Antibody Fv designs against a Pseudomonas DUF2511 domain-containing protein

Target sequence: MIQGLKFTVITVCVLAAFNCAAGTKTQTVSRVDFAEAWPFTVDSVDLTCEGPSPKALARTDDGTVYALNGSARSAAKSRGWADGRDITKPSPTMPSVKMDYSNIVQIAQELCQGS

Starting Fv, with heavy (HC) and light (LC) chains each numbered sequentially: VH: QVQLVQSGAEVKKPGSSVKVSCKASGGFRSIPNVGWVRQAPGQGLEWVGSVFILLGTTNYARKFQGRVTITADKSSNIAYMELTSLRFEDTAVYYCARLLVIYSSSDSSPDDYVLDVWGQGTTVTVSS VL: QSALTQPPSASGSPGQSVTISCTGTYNDIGKDTRVSWYQQHAGKVPKLMIFENSKRASGVPDRFSGSKSGNTASLTVSGLQAEDEADYYCSSGSSKDLHYVFGGGTKLTVL

Co-folded model of the target and the binder:
Amino acid sequence: MIQGLKFTVITVCVLAAFNCAAGTKTQTVSRVDFAEAWPFTVDSVDLTCEGPSPKALARTDDGTVYALNGSARSAAKSRGWADGRDITKPSPTMPSVKMDYSNIVQIAQELCQGS
Amino acid sequence: QVQLVQSGAEVKKPGSSVKVSCKASGGFRSIPNVGWVRQAPGQGLEWVGSVFILLGTTNYARKFQGRVTITADKSSNIAYMELTSLRFEDTAVYYCARLLVIYSSSDSSPDDYVLDVWGQGTTVTVSS
Amino acid sequence: QSALTQPPSASGSPGQSVTISCTGTYNDIGKDTRVSWYQQHAGKVPKLMIFENSKRASGVPDRFSGSKSGNTASLTVSGLQAEDEADYYCSSGSSKDLHYVFGGGTKLTVL
Repeated sequence: MIQGLKFTVITVCVLAAFNCAAGTKTQTVSRVDFAEAWPFTVDSVDLTCEGPSPKALARTDDGTVYALNGSARSAAKSRGWADGRDITKPSPTMPSVKMDYSNIVQIAQELCQGS
Repeated sequence: QVQLVQSGAEVKKPGSSVKVSCKASGGFRSIPNVGWVRQAPGQGLEWVGSVFILLGTTNYARKFQGRVTITADKSSNIAYMELTSLRFEDTAVYYCARLLVIYSSSDSSPDDYVLDVWGQGTTVTVSS
Repeated sequence: QSALTQPPSASGSPGQSVTISCTGTYNDIGKDTRVSWYQQHAGKVPKLMIFENSKRASGVPDRFSGSKSGNTASLTVSGLQAEDEADYYCSSGSSKDLHYVFGGGTKLTVL
């Protein structure tokens, strides 16, 4: 059971361009919500989503934005996003690959549907 | 450890439906997706379809499109596969398995799927 | 439906090596797909052996190896042992197009 799902509206303003965006939907997910199924090496991330080709993103406390799905990874170099696999634990059953985080991608992708 | 426990054997008449259950011991937290595979007597493995548990998103093999419905009940930790308009050739063992996404090490490659934990199987026999 | 083609049978004596092939069309096995191999002993459930073309699942002995070249994947079992007698299935799939398919299976007999 996923508990504690929260929606936080974050408004980011860029003074130089006067392109203050209306609130972008975010959702915080954490180790508490997923227990041993938590895939990341950090304790929580703020999920966001961009565009109609949904780009699933996770932001850590230091402000780094990580690309979570293929659509986001393909744009990561031009957008300055890091790779979400860099903060993902090894799979406990197949240590040569990263732990599955497709549940978290789905949560992030839902944020695009409400924008 | 993750275990998938399936419902018992079923004997069905042609034209009827069957609904096989697949319960996740310890719940769905470690089971992001469930895949379904069948094996007719003396035959090989055949992909049926899958469900992504959280949102209920499904993928069905073309052969089963229109006859199969795969669902998950997060509150009971049970996934289901229902096959309708049963035929004699639907006689098979039906397996559920944990479907994991494998994130490729290559930036440009698509991710992959594997079935790493299997239920014990449910024998469905279609006979008149 | 596209099928992956495997030889229906293969055999070898203890200590020998056997290679099982898995051939598909470009859409089933190609640059954008990954191949897995499953072992199934008689009356038992399948077990994941190899994934991502060549990576061994946890607990799989290193005498099992996989490779892919062009539209053909291969499973090689070296140092054959009696317990390697089983059916072996290749599969291919991709999250990009949600395509998943099995080969017809190969019965491996240890002589």

All structures and effects on binding here come from a prediction model, so they are plausible guesses rather than measurements.

1. Changing HC tyrosine 103 to phenylalanine and HC aspartate 111 to serine gives a design predicted to bind worse than the starting Fv. Originally, HC Tyr103 hydrogen-bonds to the target backbone at Tyr101 and Ser102, and HC Asp111 forms a salt bridge with target Arg73. The new side chains cannot make those bonds, but the design has no reliable placement on the target, so the cause is uncertain. The starting Fv remains the current lead.

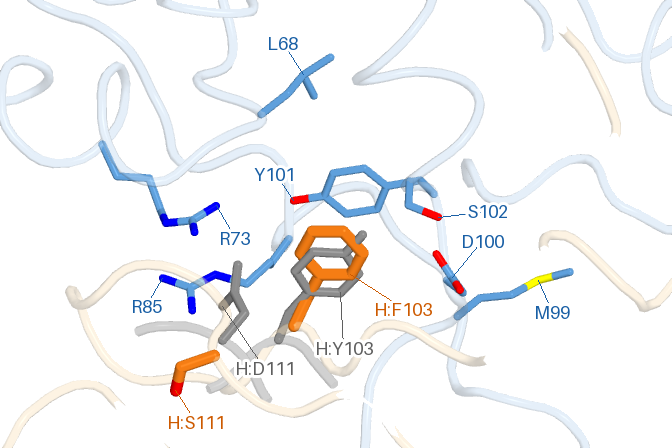
HC tyrosine 103 to phenylalanine and aspartate 111 to serine near target Arg73, Tyr101 and Ser102, with old side chains gray, new ones orange and target residues blue. Dashes in these pictures mark polar contacts in a single prediction; the text counts only contacts that most of the models share.

2. With HC leucine 100 to phenylalanine, tyrosine 103 to phenylalanine and serine 104 to proline, the Fv is predicted to bind far better and becomes the current lead. HC Leu100 rests on target Asp100, whereas HC Phe100 also reaches target Ser91, Met94 and Met99. HC Phe103 keeps the ring's packing without the hydroxyl bonds, and HC Pro104 retains a backbone hydrogen bond to target Arg85. Aromatic packing against methionines and a stiffer CDR-H3 may both help, though no mutation is isolated.

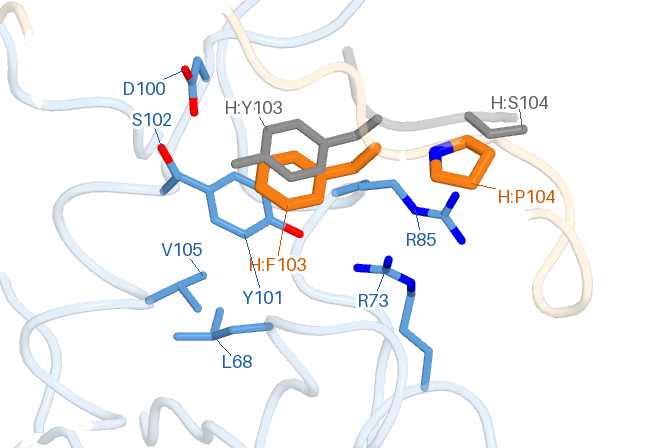
HC tyrosine 103 to phenylalanine and serine 104 to proline beside target Arg85 and Tyr101.

3. HC aspartate 107 to proline and LC serine 94 to valine yield a design predicted to bind better, and both carry forward. HC Asp107 pairs with target Arg85 but also sits near the negative target Asp83. Proline only grazes target Arg73 and Ser74, so relief from repulsion may outweigh the lost salt bridge. LC position 94 has no lasting contact in either form.

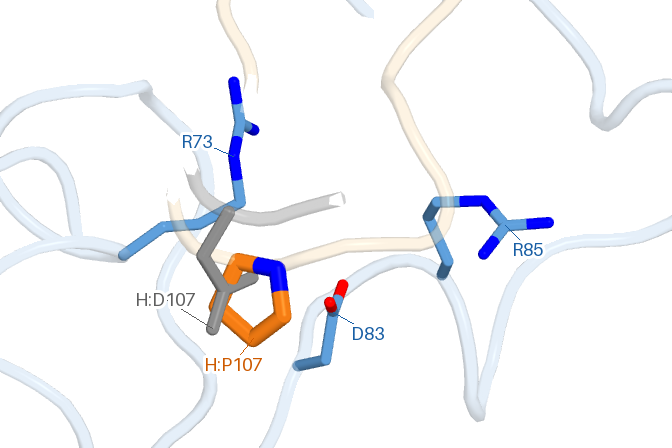
HC aspartate 107 to proline with target Arg73, Asp83 and Arg85.

4. After HC arginine 98 to threonine, valine 101 to proline and proline 107 to valine, the Fv is predicted to bind far worse, so the current lead stays. No dependable complex emerges. In the current lead, the HC Val101 backbone hydrogen-bonds to target Asp100. Proline lacks an amide hydrogen and restricts the backbone, making it a plausible cause among the three.

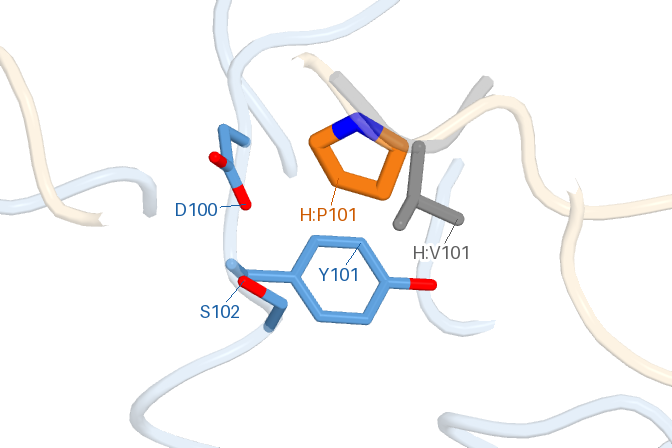
HC valine 101 to proline with target Asp100, Tyr101 and Ser102.

5. This design combines HC leucine 54 to histidine, HC serine 106 to aspartate and LC serine 95 to phenylalanine. It is predicted to bind better and becomes the current lead. HC His54 keeps leucine's packing on target Gln106 and Ile107 and adds a hydrogen bond to target Glu110, which may suit this partly polar helix. The other two positions make no stable contact. Target Arg73 trades its salt bridge with HC Asp111 for a hydrogen bond to the HC Pro104 backbone.

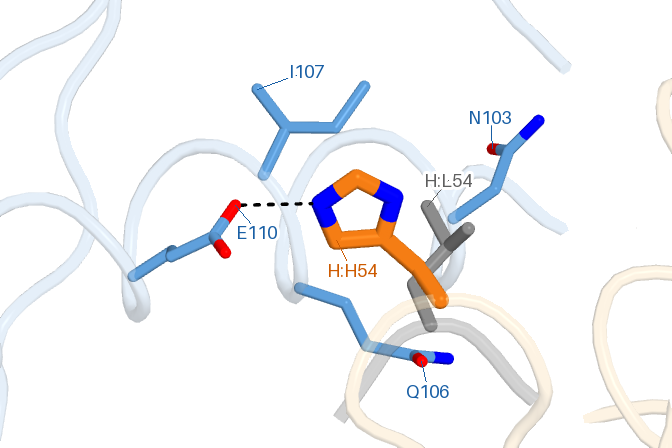
HC leucine 54 to histidine beside target Gln106, Ile107 and Glu110.

6. Mutating HC isoleucine 31 to phenylalanine, HC serine 108 to aspartate and LC leucine 98 to phenylalanine produces an Fv predicted to bind far worse, and it is dropped. Neither phenylalanine engages the target, and HC Asp108 only brushes target Ser74. CDR-H3 bonds to target Arg73 and Arg85 rearrange, but the contacts do not explain so large a decline.

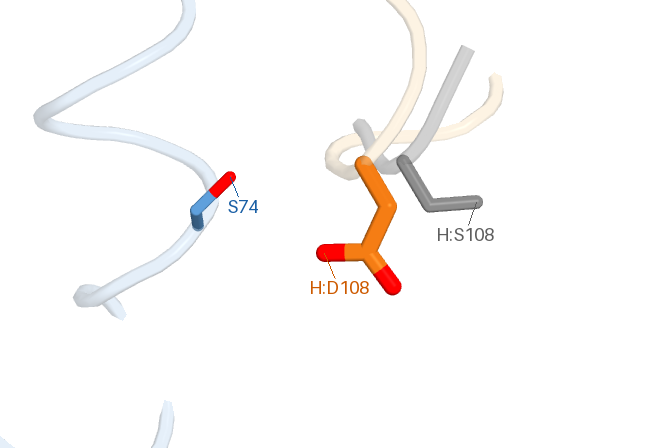
HC serine 108 to aspartate near target Ser74.

7. With HC valine 101 to proline, isoleucine 102 to threonine and serine 105 to glutamate, the design is predicted to bind far worse and is set aside. As in design 4, which shares HC Pro101, it cannot be placed reliably, strengthening the suspicion that proline disrupts the backbone bond to target Asp100. Threonine also puts a polar group where HC Ile102 lies against target Val97.

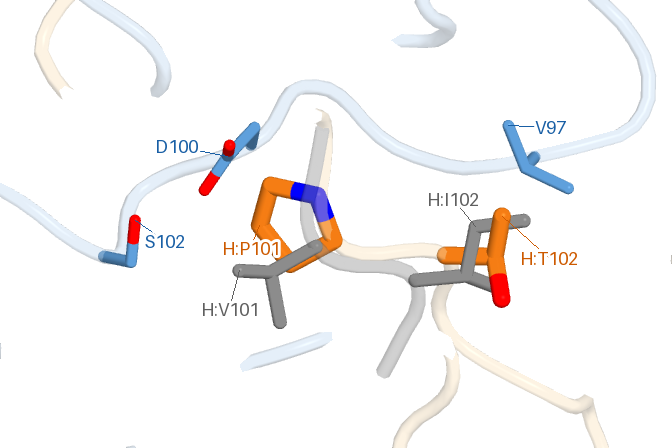
HC valine 101 to proline and isoleucine 102 to threonine, overlaid on the earlier pose beside target Val97 and Asp100.

8. HC arginine 98 to lysine, HC phenylalanine 103 to tyrosine and LC serine 58 to isoleucine leave predicted binding about the same, and the current lead stands. Target Thr93 loses hydrogen bonds with HC Arg98, HC Asp116 and LC Ser58, perhaps offset by LC Ile58 packing against target Thr93 and Pro95. HC Tyr103 makes the same contacts as phenylalanine, suggesting that the hydroxyl matters little.

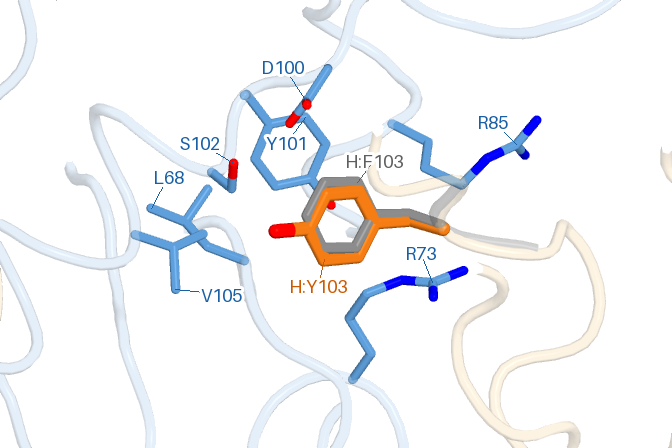
HC phenylalanine 103 to tyrosine among target Arg85, Tyr101 and Ser102.

9. An Fv carrying HC proline 32 to glutamine and valine 101 to threonine is predicted to bind worse and is not kept. HC Gln32 adds a hydrogen bond to the target Asp100 backbone. HC Thr101 preserves its own backbone bond but loses valine's packing on target Asp100 and Ser102, and HC Arg29 loses its bond to target Asn103. These losses may outweigh the gain.

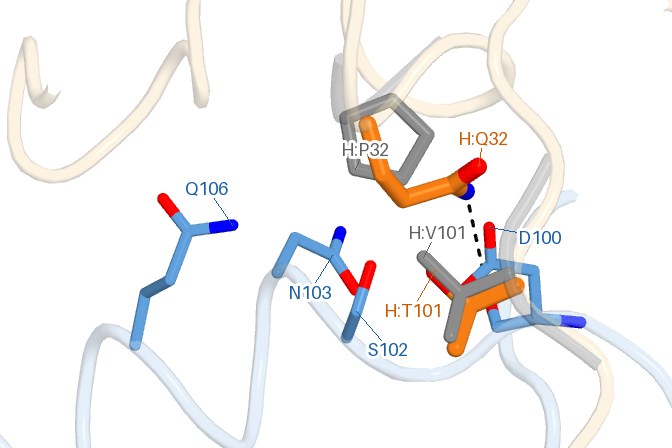
HC proline 32 to glutamine and valine 101 to threonine near target Asp100, Ser102 and Asn103.

10. The mutations are HC arginine 29 to lysine, leucine 55 to valine and arginine 98 to leucine. The design is predicted to bind far worse and is discarded. HC Lys29 gives up arginine's contacts with target Asp33 and Phe34, and HC Leu98 loses the hydrogen bond to target Thr93. The Fv shifts, with HC Val55 meeting target Asn103 and Ile107 instead of Glu110, so blame is hard to assign.

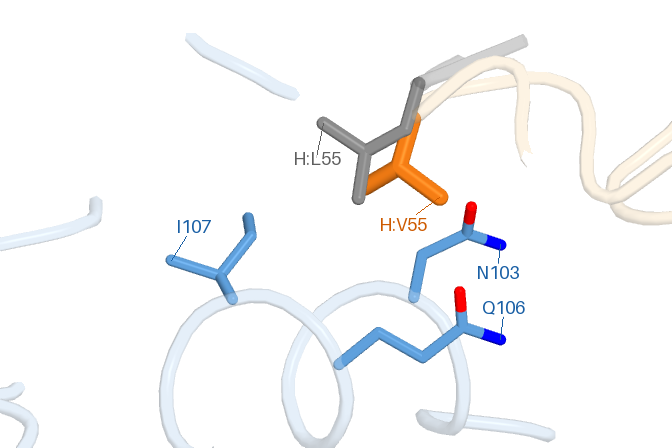
HC leucine 55 to valine near target Asn103, Gln106 and Ile107, with the old binder overlaid on the new pose.

11. Changing HC isoleucine 53 to tyrosine and LC glutamate 52 to tyrosine gives an Fv predicted to bind far worse, and neither mutation is retained. Both positions are marginal to the interface, and neither ring finds substantial contact. The harm may be indirect, since hydrogen bonds disappear between HC His54 and target Glu110 and between HC Phe103 and target Arg85.

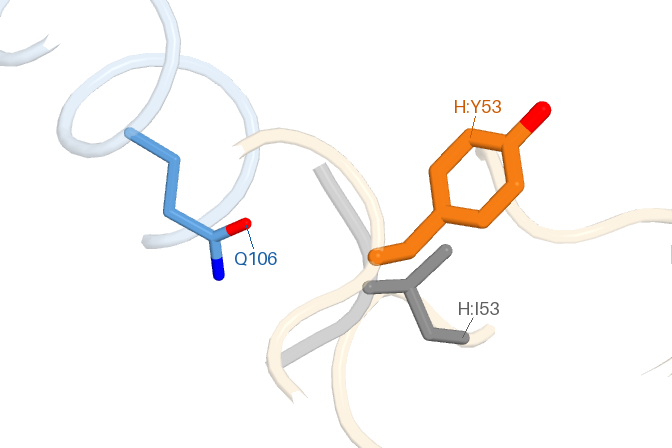
HC isoleucine 53 to tyrosine beside target Gln106.

12. With HC serine 30 to threonine and phenylalanine 52 to glycine, the design is predicted to bind far worse, leaving the current lead in place. HC Thr30 gains packing on target Ala37, but HC Gly52 scarcely reaches target Gln106, which the ring had covered. Losing that ring, and possibly loosening CDR-H2, is the likelier explanation.

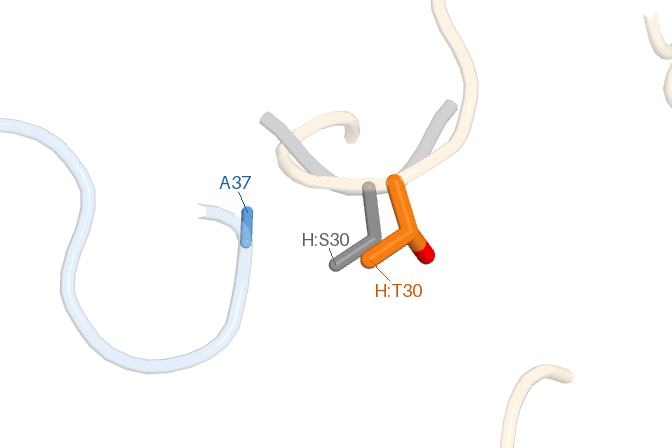
HC serine 30 to threonine beside target Ala37.

13. HC histidine 54 to glutamine, HC isoleucine 102 to valine and LC glutamate 52 to isoleucine make a design predicted to bind worse, which is dropped. Both HC replacements keep their predecessors' contacts, and LC Ile52 loses only a glancing touch on target Val97. The local changes explain little, although elsewhere HC Arg29 loses its hydrogen bonds and HC Phe100 leaves target Met99.

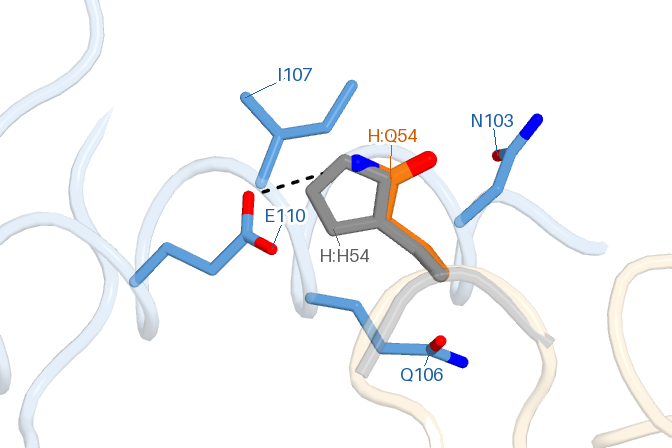
HC histidine 54 to glutamine with target Gln106, Ile107 and Glu110.

14. After HC arginine 29 to leucine, phenylalanine 100 to lysine and phenylalanine 103 to leucine, the Fv is predicted to bind far worse and is not kept. HC Lys100 loses the ring's contacts with target Ser91, Val97 and Met99, and HC Leu103 loses target Ser102 and the backbone bond to target Arg85. HC Leu29 no longer holds target Asp33. Reduced aromatic packing probably contributes.

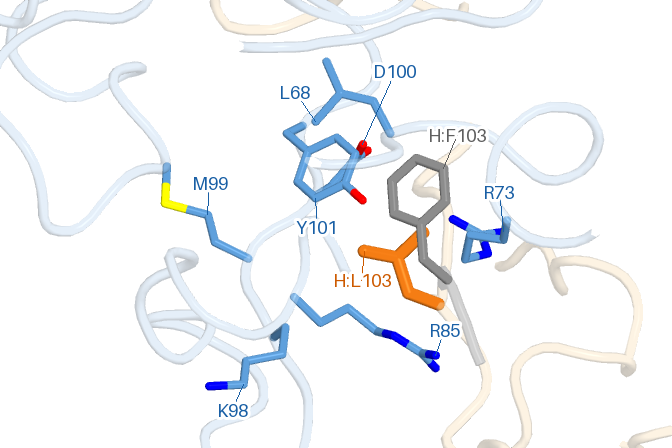
HC phenylalanine 103 to leucine near target Arg85 and Tyr101.

15. This design takes HC proline 107 to aspartate, HC valine 114 to methionine and LC serine 58 to glutamine. It is predicted to bind far worse, so the current lead holds. HC Met114 still rests on target Met94, but target Thr93 loses its bonds with LC Ser58 and HC Asp116, without the replacement packing of design 8. HC Asp107 moves from target Arg73 to Ser74 and does not recover its original salt bridge. Either change may contribute.

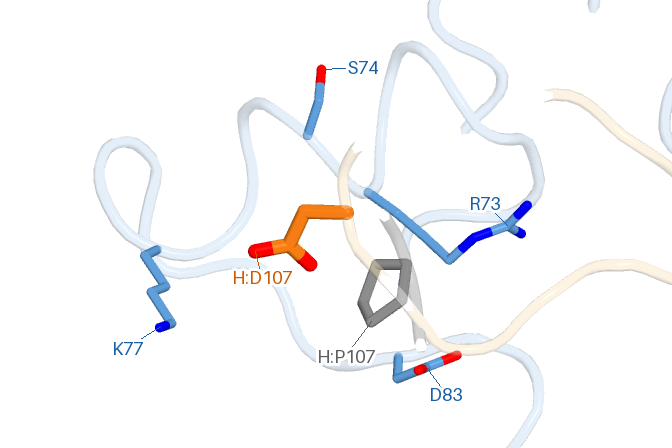
HC proline 107 to aspartate with target Arg73, Ser74 and Asp83.

16. An Fv with HC proline 32 to serine, histidine 54 to phenylalanine and phenylalanine 103 to leucine is predicted to bind far worse and is set aside. HC Ser32 gains hydrogen bonds to target Ser102 and Asn103, but HC Phe54 cannot bond to target Glu110. HC Leu103 repeats the losses of design 14, consistent with a preference for a ring there.

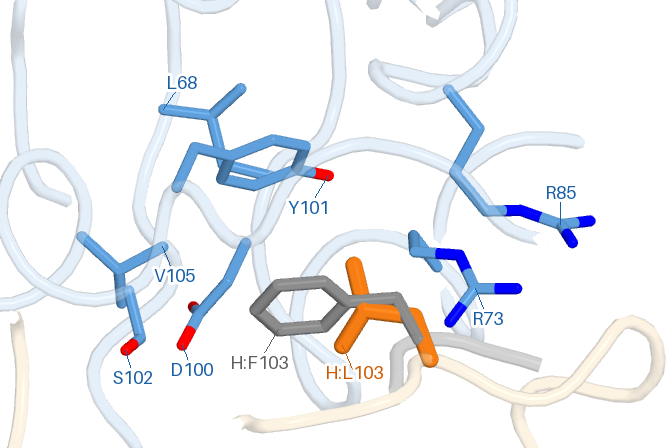
HC phenylalanine 103 to leucine among target Arg85, Tyr101 and Ser102.

17. HC serine 30 to proline, phenylalanine 52 to tryptophan and phenylalanine 100 to tyrosine leave predicted binding essentially unchanged, and the current lead is retained. HC Pro30 stays peripheral, and HC Trp52 still covers target Gln106. HC Tyr100 exchanges packing on target Val97 and Met99 for hydrogen bonds to target Ser91 and the Asp100 backbone, possibly an even trade.

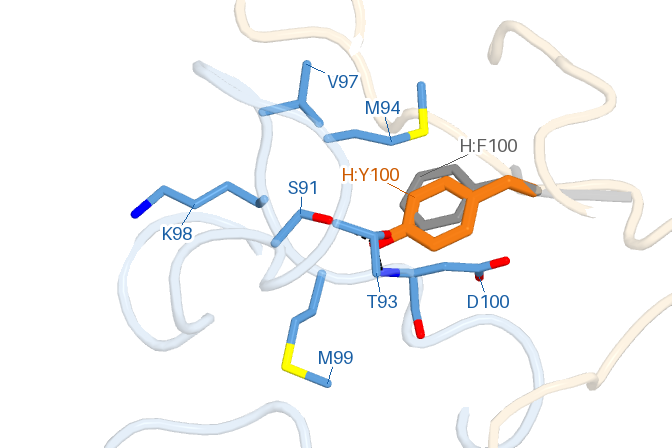
HC phenylalanine 100 to tyrosine with target Ser91, Met94 and Asp100.

Design 5 is the best overall, combining the mutations of designs 2, 3 and 5. It is predicted to bind far better than the starting Fv, with a confidently modelled interface.

Final sequence: VH: QVQLVQSGAEVKKPGSSVKVSCKASGGFRSIPNVGWVRQAPGQGLEWVGSVFIHLGTTNYARKFQGRVTITADKSSNIAYMELTSLRFEDTAVYYCARLFVIFPSDPSSPDDYVLDVWGQGTTVTVSS VL: QSALTQPPSASGSPGQSVTISCTGTYNDIGKDTRVSWYQQHAGKVPKLMIFENSKRASGVPDRFSGSKSGNTASLTVSGLQAEDEADYYCSSGVFKDLHYVFGGGTKLTVL

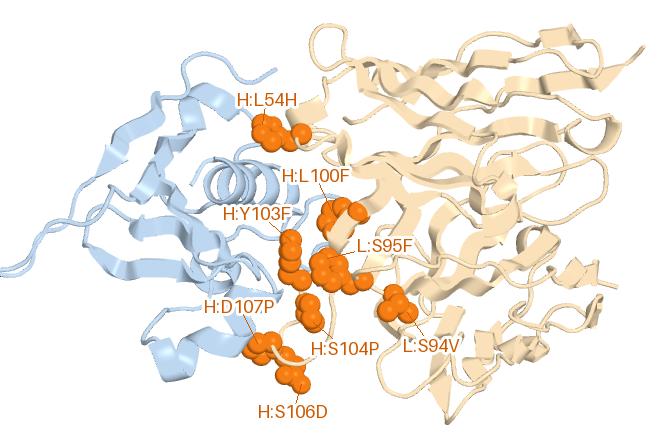
The final complex, with the target pale blue, the binder pale orange and side chains that differ from the start as orange spheres.

The predictions favor a CDR-H3 that lays aromatic rings on the target's loops. HC position 100 suits phenylalanine or tyrosine against target Met94 and Asp100, as does HC position 103 against target Arg85 and Tyr101. Between them, HC Val101 supplies packing and a backbone hydrogen bond to target Asp100. Nonpolar HC Ile102, HC Val114 and LC Phe51 cover the patch formed by target Met94 and Val97, while HC Arg98, HC Asp116 and LC Ser58 bond to target Thr93. Prolines at HC positions 104 and 107 accompany predicted gains.

Along the target helix bearing Gln106 and Glu110, the predictions favor an aromatic ring at HC position 52, a hydrogen-bonding histidine at 54 and leucine at 55. HC Arg29 extends the interface to target Asp33 and Phe34.

They disfavor proline at HC position 101, glycine at 52, lysine at 100, leucine at 103 and aspartate at 107, although each is judged alongside other mutations. Extra polar bonds alone are a poor guide: the salt bridge between HC Asp111 and target Arg73 is absent from the best design and returns in several that are predicted to bind worse.